# Replacements in a nanobody against a Microvirga DUF6538 protein

The target was a DUF6538 domain-containing protein from Microvirga, and the sequence used may be just one domain of it. The site combined exposed strand backbone, one face of a helix and neighbouring loops.

Target sequence: MVLKMASPWKDPKSGVFYLRVRVPTDLRAKVKGQTIGLPIGDKIVQAKAGETVKASLRTRDPREAKVRFSTALTALNDYWEAVRKGSQRLS

Starting nanobody (VHH): QVQLVESGGGLVQAGGSLRLSCGASGTIVSKYNMGWYRQASGKQRELVASIYRKGLFVYADSVKGRFTISRDNAKNTVYLQMNSLKPEDTAVYYCKADIGRGLKLYSYWGQGTQVTVSS

The two are predicted to dock like this:
């Protein structure tokens, strides 16, 4: 089994890089109907939480794309964890 | 002891604006993931907007573009700016502060503030 890490995806027409990651299967129903604002560079890029989250990294530079992807992915993974913890009954 | 107090609710005409405030005592809001929830009569409490410590925002699709959550660390306060209000936005609005410790989530709620939007 080969584990693949998510990475920026380059749109061949525009040359712009995107974050495109799957919403974890266990969370899809919980995040349906929400729009997520990802911190990308100096701006917030909004994306709907469908089966995937897709957001422009707002750059054609692959080195800048990797940095922005890492920052946005870290924030997104932190959000996934918060949603999972909120599913557990604490009271 | 963490306490959250909402203010800024009231009666407003459709198309109008309100700004809700959530002041915290006994803690610093920047340590928490902060959110606004609302509950209309006879319905379940639902997420409106949240702001996460790592700069991620979440909005319900029904309020995206109309509502804005923000945090002022100097005033230890979280805001919900509500524009282009609709009668469907009528609800009690609650502030929530979440902090994760290991695998557990600790949540604190305010008492709520009523927002009523008339047509």
């Amino acid at each position: 089994m080969v584990l693949k890490m998510a990475s920026p995806w380059k749109d061949p027409k525009s040359g712009v890089f995107y974050l495109r990651v799957r919403v974890p299967t266990d969370l899809r129903a919980k995040v349906k109907g929400q729009t997520i604002g990802l911190p990308i560079g100096d701006k917030i890029v909004q994306a709907k939480a469908g089966e995937t989250v897709k957001a422009s990294l707002r750059t054609r530079d692959p080195r800048e794309a990797k940095v922005r992807f890492s920052t946005a992915l870290t924030a997104l993974n932190d959000y996934w964890e918060a949603v999972r913890k909120g599913s557990q009954r604490l009271s | 002891q963490v306490q959250l107090v909402e203010s800024g609710g009231g009666l407003v005409q459709a198309g109008g604006s309100l700004r809700l405030s959530c002041g915290a005592s006994g803690t610093i809001v920047s340590k928490y993931n902060m959110g606004w929830y609302r509950q209309a009569s006879g319905k379940q409490r639902e997420l409106v907007a949240s702001i996460y410590r790592k700069g991620l925002f979440v909005y319900a699709d029904s309020v995206k573009g109309r509502f804005t959550i923000s945090r002022d660390n100097a005033k230890n306060t979280v805001y919900l700016q509500m524009n282009s209000l609709k009668p469907e936005d009528t609800a009690v609005y609650y502030c929530k502060a979440d902090i994760g410790r290991g695998l557990k989530l600790y949540s604190y709620w305010g008492q709520g503030t009523q927002v009523t939007v008339s047509s």

All structures and binding effects here were inferred by computation, and none was observed experimentally. Numbering runs sequentially along each chain, without an antibody scheme. Every replacement was in the binder, and each mutant was compared with the parent sequence, meaning the best design up to that point.

In the starting model, CDR2 made most of the contacts. Binder Y52, K54 and L56 lay against the target helix, while the backbones of F57, Y59 and framework D61 hydrogen-bonded to those of target G37, T35 and G33. CDR3 reached target K85.

## Mutant 1: F57I

The prediction was that, should F57I be made, recognition of the target would deteriorate sharply. Binder F57 had rested against target I44 while pairing with the backbone of target G37, but the mutant could not be placed reliably. Isoleucine is also hydrophobic, so shape may have been the problem, since it branches right beside the backbone. The starting design remained the parent sequence.

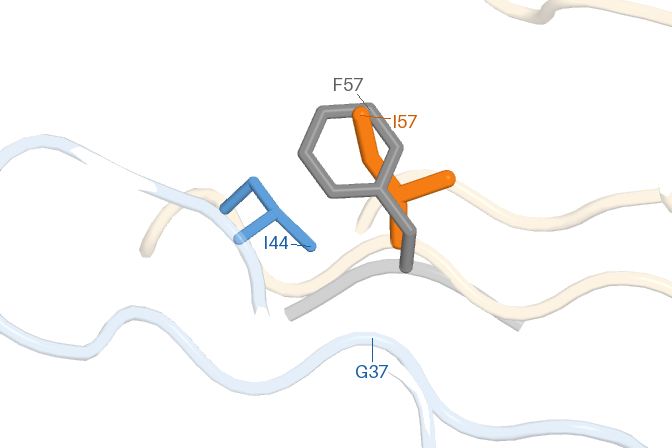
F57I overlaid on the parent pose, with the old side chain in gray, the new one in orange, and target G37 and I44 in blue. Dashes in these pictures mark polar contacts in a single prediction; the text goes by what most predictions agree on, which may be fewer bonds.

## Mutant 2: L105M

For L105M, predicted affinity was an improvement over the parent sequence. In CDR3, leucine had leaned on target K85 alone, whereas methionine also reached target A82 and G86. Its longer, more flexible chain probably fitted better around the end of the helix in this setting. L105M was carried forward.

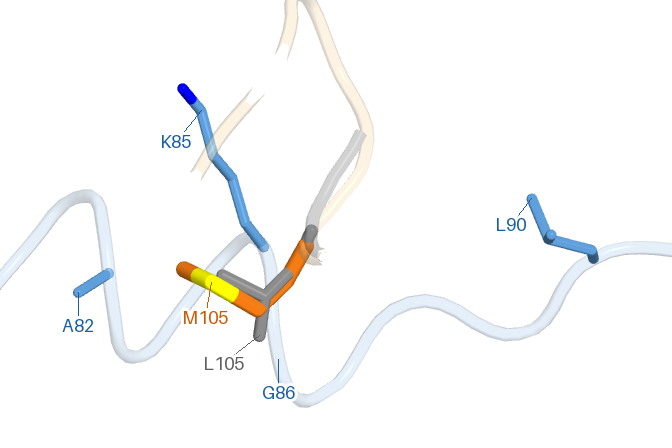
L105M with target A82, K85, G86 and L90.

## Mutant 3: N33L+Y52K+F57Y+L103M

The bottom line on N33L+Y52K+F57Y+L103M was much poorer predicted binding, and the set was dropped. No dependable complex emerged. In the parent, binder Y52 had covered target Y79 and A82, F57 had met target I44, and N33 and L103 had only grazed the helix. Putting a charged lysine on a largely nonpolar patch was a plausible cause, though four simultaneous replacements left that open.

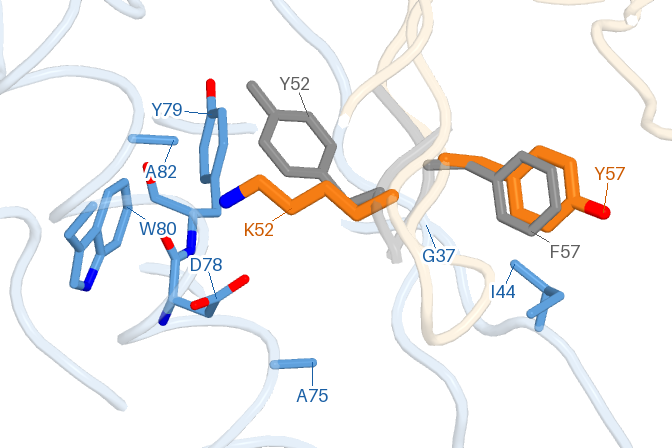
F57Y and Y52K overlaid on the parent pose, near target G37, I44, Y79 and A82.

## Mutant 4: K54R+F57T+L103G+K104R

Modelled binding by K54R+F57T+L103G+K104R trailed far behind that of the parent sequence, which was retained. Binder R54 preserved the salt bridge to target D78, and the two CDR3 positions had hardly engaged the target anyway. T57 gained a hydrogen bond to the backbone of target G37 but gave up the contact with I44, while binder D61 lost its hold on target Q34 and T35. That suggested the trouble lay along the strand.

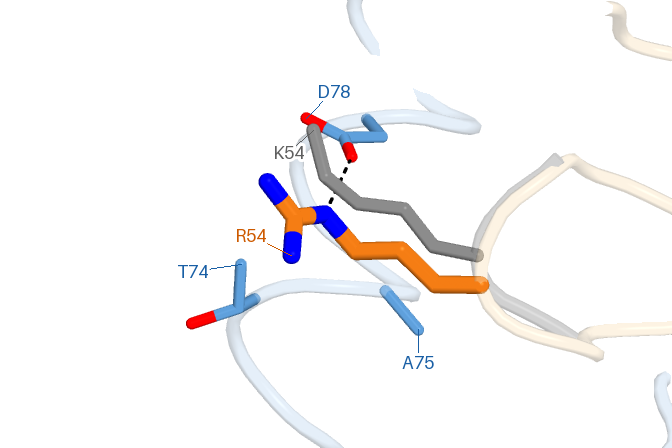
K54R with target T74, A75 and D78.

## Mutant 5: Y52F+K54R+G100I+L103G

Y52F+K54R+G100I+L103G appeared to improve binding in the prediction, and all four replacements were kept. Binder F52 added target D78 to its contacts with Y79 and A82, and R54 maintained the salt bridge. I100 supplied a side chain against target E81, where glycine had none to offer. A backbone hydrogen bond to target K85 passed from binder G102 to G103, and framework R45 met target L90.

No replacement could be credited alone. However, K54R and L103G had also been in the previous mutant, so F57T or K104R became the likelier cause of that decline.

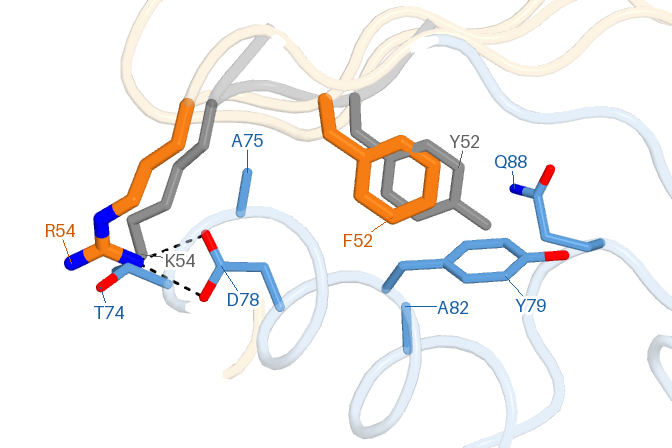
K54R and Y52F with target T74, A75, D78, Y79, A82 and Q88.

## Mutant 6: F52Y+R53T+R54Y+G103L

With F52Y+R53T+R54Y+G103L, recognition was expected to deteriorate greatly, so the parent sequence stood. The mutant had no trustworthy pose. Binder R53 and R54 had both formed salt bridges with target D78, and removing both charges may have left that acid without a partner. Leucine might also have disfavoured the backbone shape that let binder G103 bond to target K85.

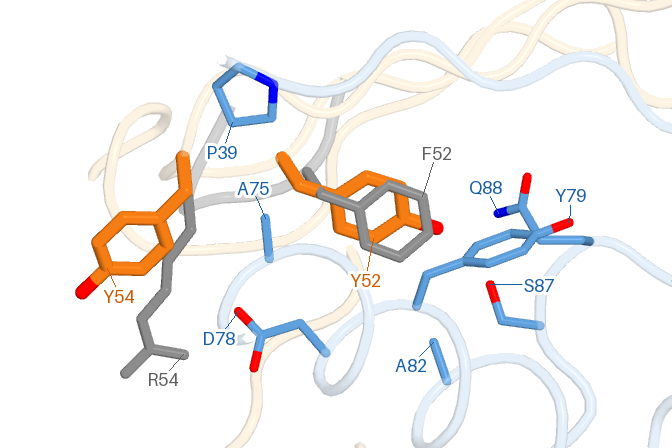
R54Y and F52Y overlaid on the parent pose, near target A75, D78, Y79 and A82.

## Mutant 7: S50L+F57T+V58S+G103D

Computed affinity for S50L+F57T+V58S+G103D showed a steep decline from the parent sequence, and nothing was kept. The mutant's placement was too uncertain to read new contacts from. Binder F57 had lain against target I44, and V58 against target Q34 and Y79, so small polar residues at both probably cost nonpolar contact. Added bulk at the previously unengaged S50, or the loss of glycine at 103, could also have contributed.

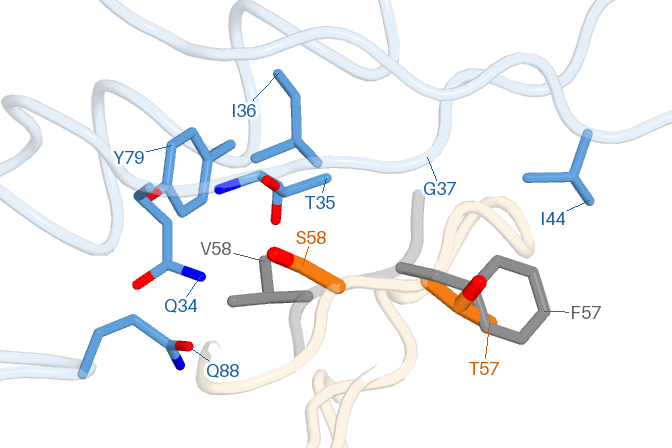
V58S and F57T overlaid on the parent pose, near target Q34, G37, I44 and Y79.

## Mutant 8: L56I+I100W

The verdict on L56I+I100W was far poorer predicted binding, and the pair was discarded. Binder I56 touched the same target residues as leucine had: I36, L38, A75, L76 and Y79. W100 reached target K85 as well as E81, but binder G103 lost its hydrogen bond to K85 and M105 left target S87. The bulky indole may have disturbed CDR3, or isoleucine may have fitted the pocket less well despite having the same neighbours.

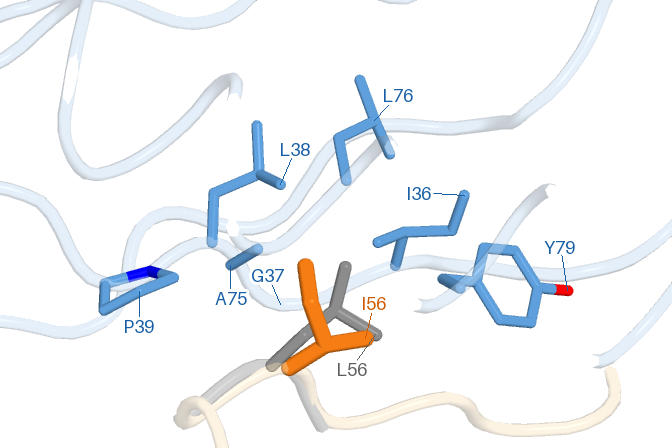
L56I among target I36, L38, A75, L76 and Y79.

## Mutant 9: R54H+I100F

Predicted binding by R54H+I100F fell short of that of the parent sequence, which stayed in place. Histidine, mostly uncharged at neutral pH, made a hydrogen bond to target D78 where arginine had made a salt bridge. Binder F100 only brushed target D78 and E81, and M105 lost target G86 and S87. A new hydrogen bond from binder K64 to target Q46 apparently did not compensate.

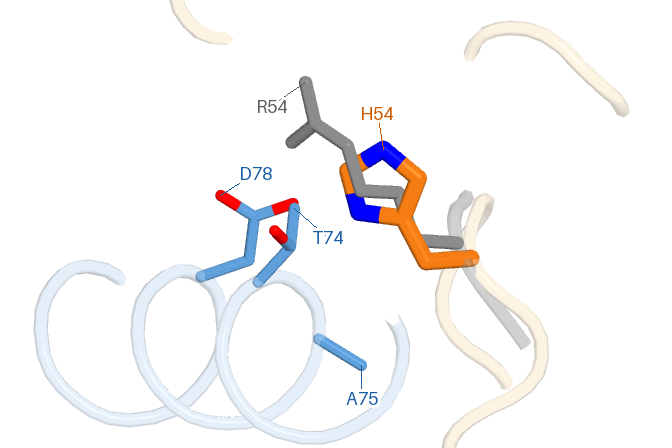
R54H with target T74, A75 and D78.

## Mutant 10: N33D+F57L

N33D+F57L appeared to strengthen modelled binding and became the parent sequence. Binder L57 kept both the backbone pairing with target G37 and the contact with I44, while D33 had no steady partner. The contacts did not explain the gain, especially as binder R45 lost target L90 and L56 lost target L38. Still, the contrast with F57I suggested that this position accepted an aliphatic side chain whose branch lay farther from the backbone.

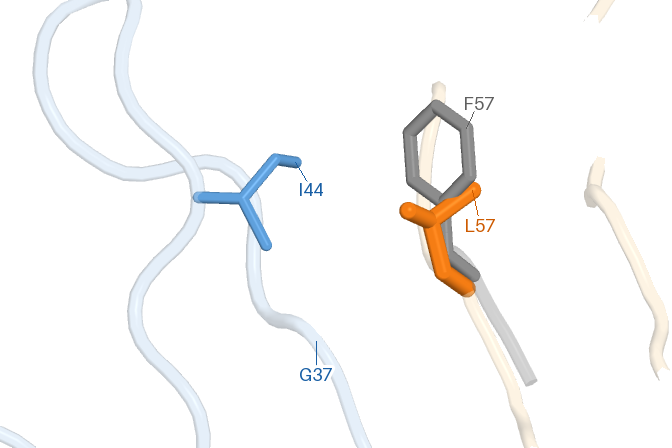
F57L with target G37 and I44.

## Mutant 11: G103Q

With G103Q, recognition was predicted to continue essentially unaltered. Glutamine lost the backbone hydrogen bond to target K85 and only skimmed that residue, which suggested that the bond contributed little by itself or that its loss was offset. The parent sequence kept glycine.

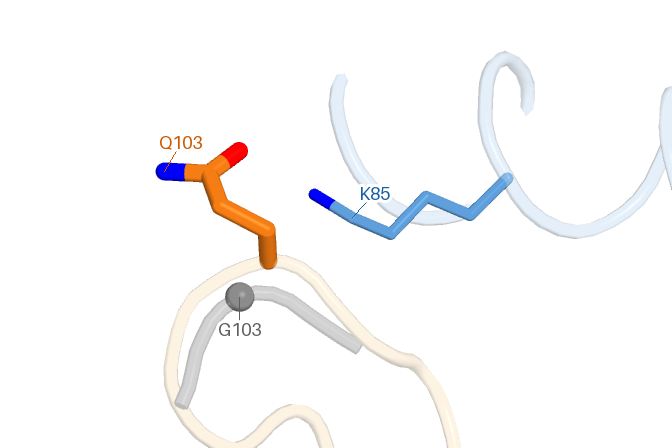
G103Q beside target K85.

## Mutant 12: R53T+M105L

Expected affinity for R53T+M105L rose above that of the parent sequence, and both replacements were carried forward. T53 gave up its salt bridge to target D78, and binder F52 also left that residue, but R54 still paired with it. The restored L105 contacted target S87 in addition to K85 and G86. Binder L47 and S50 engaged target Q88, the latter through a hydrogen bond, and R45 regained target L90.

Closer engagement of the target's C-terminal loop may have outweighed the lost bridge. Methionine had been preferred at 105 earlier, so either the surroundings had changed that preference or R53T supplied the gain.

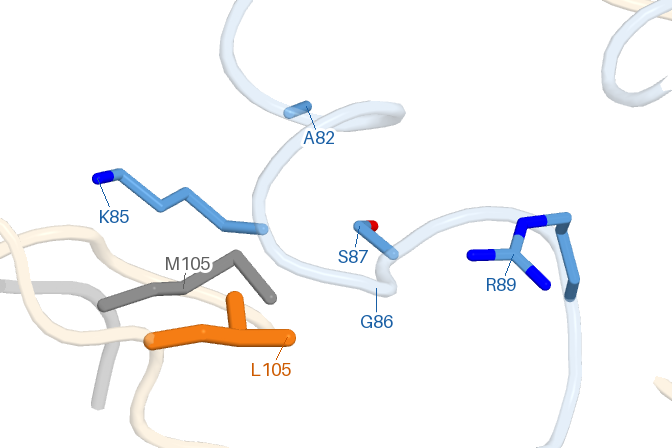
M105L with target A82, K85, G86, S87 and R89.

## Mutant 13: R54H+L56S+Y59S+K96Y

R54H+L56S+Y59S+K96Y came down to much poorer computed binding and was set aside. No convincing arrangement of the complex was found. Binder L56 had filled the pocket formed by target I36, A75, L76 and Y79, for which serine was probably too small and polar. The set also removed the remaining arginine paired with target D78. Binder Y59 had bonded through its backbone and K96 had scarcely reached the target, making their roles harder to judge.

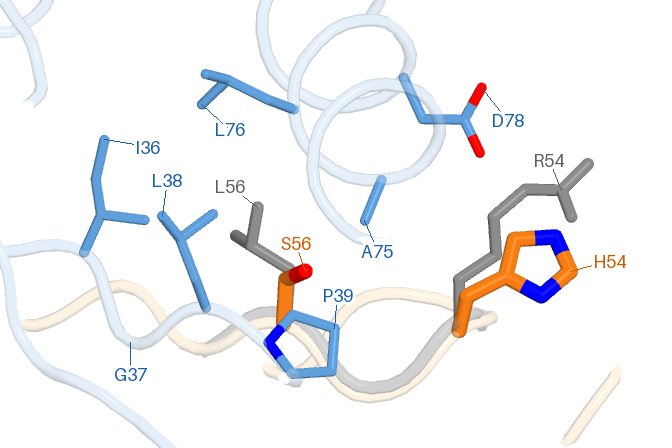
R54H and L56S overlaid on the parent pose, near target I36, A75, L76 and D78.

## Mutant 14: I100G+L105S

Binding by I100G+L105S was predicted to trail that of the parent sequence, so neither replacement was adopted. Glycine removed the side chain that had rested on target E81 and K85. Serine hydrogen-bonded to K85 but no longer covered target G86 and S87, and binder D98 and G103 lost their hydrogen bonds to S87 and K85, respectively. The new polar contact seemed a poor trade for the nonpolar surface of CDR3.

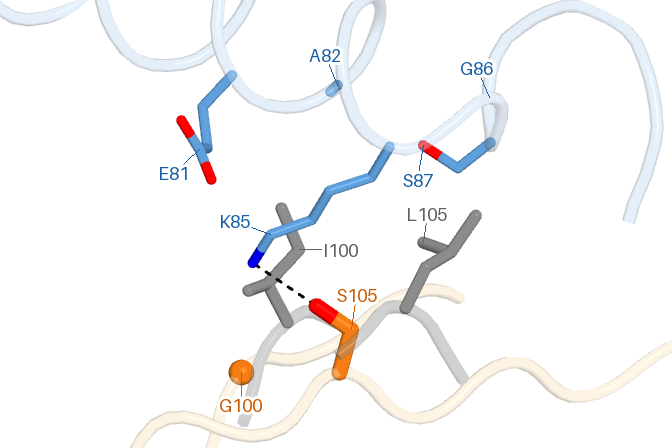
L105S and I100G with target E81, A82, K85, G86 and S87.

## Mutant 15: D33G

D33G appeared to impair predicted binding severely, and aspartate stayed. Binder D33, in CDR1, had made only glancing contact with target A82, yet without it the pose shifted. Binder Y32 met target D78, while R45, L47 and S50 lost their contacts with target L90 and Q88. The effect was probably indirect, perhaps because glycine loosened the nanobody's own structure beside the binding face.

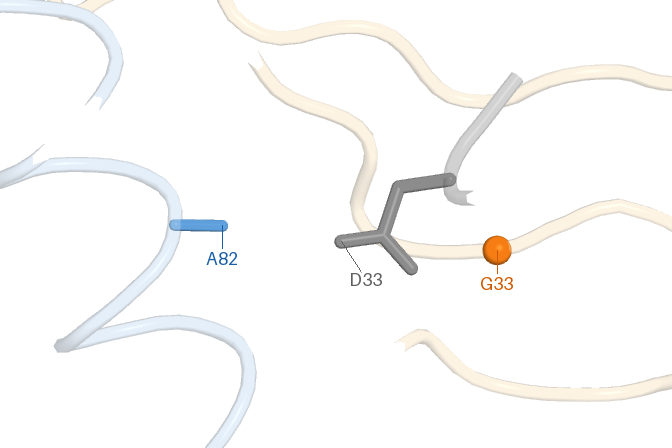
D33G near target A82.

## Mutant 16: L57N+V58S

Were L57N+V58S made, recognition would deteriorate according to the model, so the parent sequence was kept. Binder N57 added a hydrogen bond to the backbone of target G37 but left I44, and S58 lost valine's close fit against target Q34 and Y79. The contacts with the C-terminal loop also rearranged, with new hydrogen bonds from binder D33 and Y37 and losses at R45, L47 and S50. Extra hydrogen bonds again seemed unable to replace nonpolar contact.

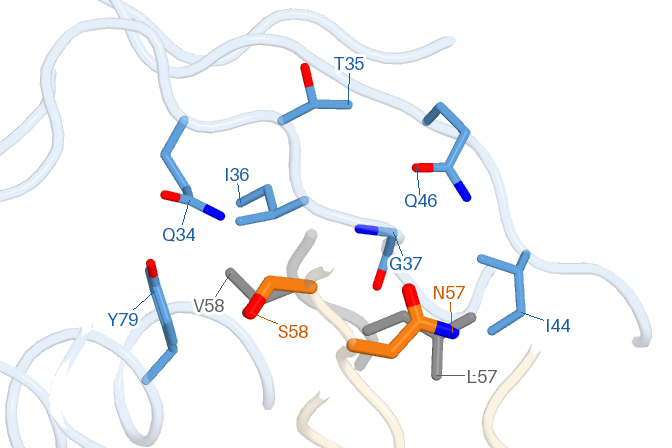
L57N and V58S with target Q34, T35, I36, G37, I44 and Y79.

## Mutant 17: Y59W+L105H

The affinity prediction for Y59W+L105H was a decline from the parent sequence, and the pair was not kept. Binder W59 preserved the backbone bond to target T35 and laid its ring against T35 and Q46. Meanwhile H105 lost target G86, binder L47 lost target Q88, and D98 lost its bond to target S87. The losses clustered at the C-terminal loop, pointing tentatively to the more polar histidine.

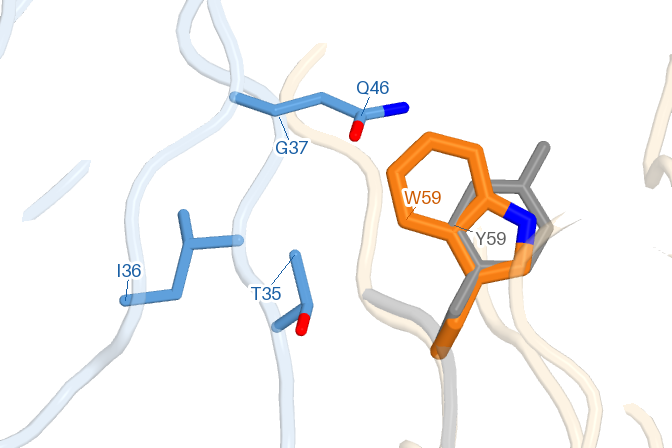
Y59W with target T35, I36, G37 and Q46.

## Mutant 18: D33F+I100P

The upshot of D33F+I100P was far poorer modelled binding, leaving the parent sequence unchanged. The nanobody adopted a different pose, with P100 against target A82 and V83 instead of E81 and K85, and F33 without a steady target contact. Proline may have bent CDR3, or the large ring at 33 may have crowded its neighbours.

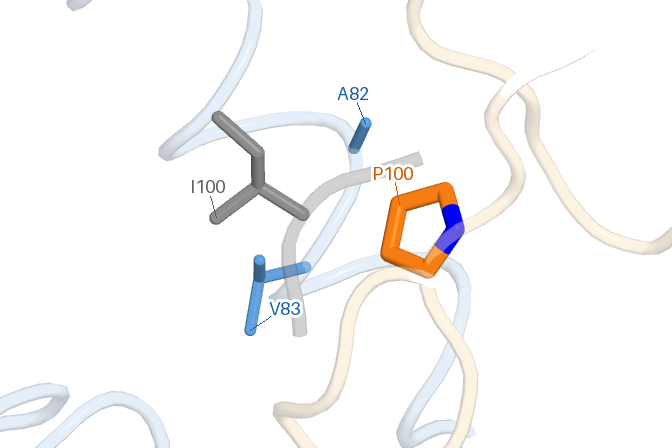
I100P with target A82 and V83, the parent binder overlaid on the mutant's pose.

## The resulting design and what this target wants

The best design overall was mutant 12, which was predicted to bind far better than the start and had a confidently modelled interface. Its net replacements were N33D+Y52F+R53T+K54R+F57L+G100I+L103G.

Final sequence: QVQLVESGGGLVQAGGSLRLSCGASGTIVSKYDMGWYRQASGKQRELVASIFTRGLLVYADSVKGRFTISRDNAKNTVYLQMNSLKPEDTAVYYCKADIIRGGKLYSYWGQGTQVTVSS

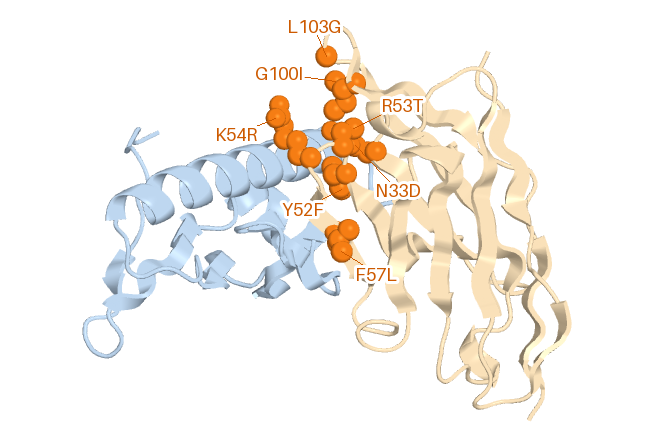
The final complex, with the target in pale blue, the binder in pale orange and side chains that differ from the start as orange spheres.

The predictions favored a binder that paired its backbone at 57, 59 and 61 with target G37, T35 and G33, with well-fitted hydrophobic side chains alongside. In the final model, binder L56 sat between strand and helix, L57 on target I44, V58 on target Q34 and Y79, and F52 on target Y79, A82 and Q88. A positive residue at 54, facing target D78, was present in every parent sequence, whereas a second one at 53 was dispensable.

In CDR3, the predictions favored medium-sized nonpolar residues, with I100 against target E81 and K85, and leucine or methionine at 105 near the helix end. Binder D98, S50 and framework Y37, R45, L47 and W109 held target S87, Q88 and L90. Aspartate was strongly preferred to glycine at binder position 33 despite making little direct contact, while 103 accepted either glycine or glutamine.

The clearest things to avoid were isoleucine at 57 and glycine at 33, each tested alone. Less certainly, because they came in combinations, the predictions also disfavored small polar residues at 56 to 58, lysine at 52, an uncharged residue at 54, polar residues at 105, and glycine, proline or large aromatics at 100.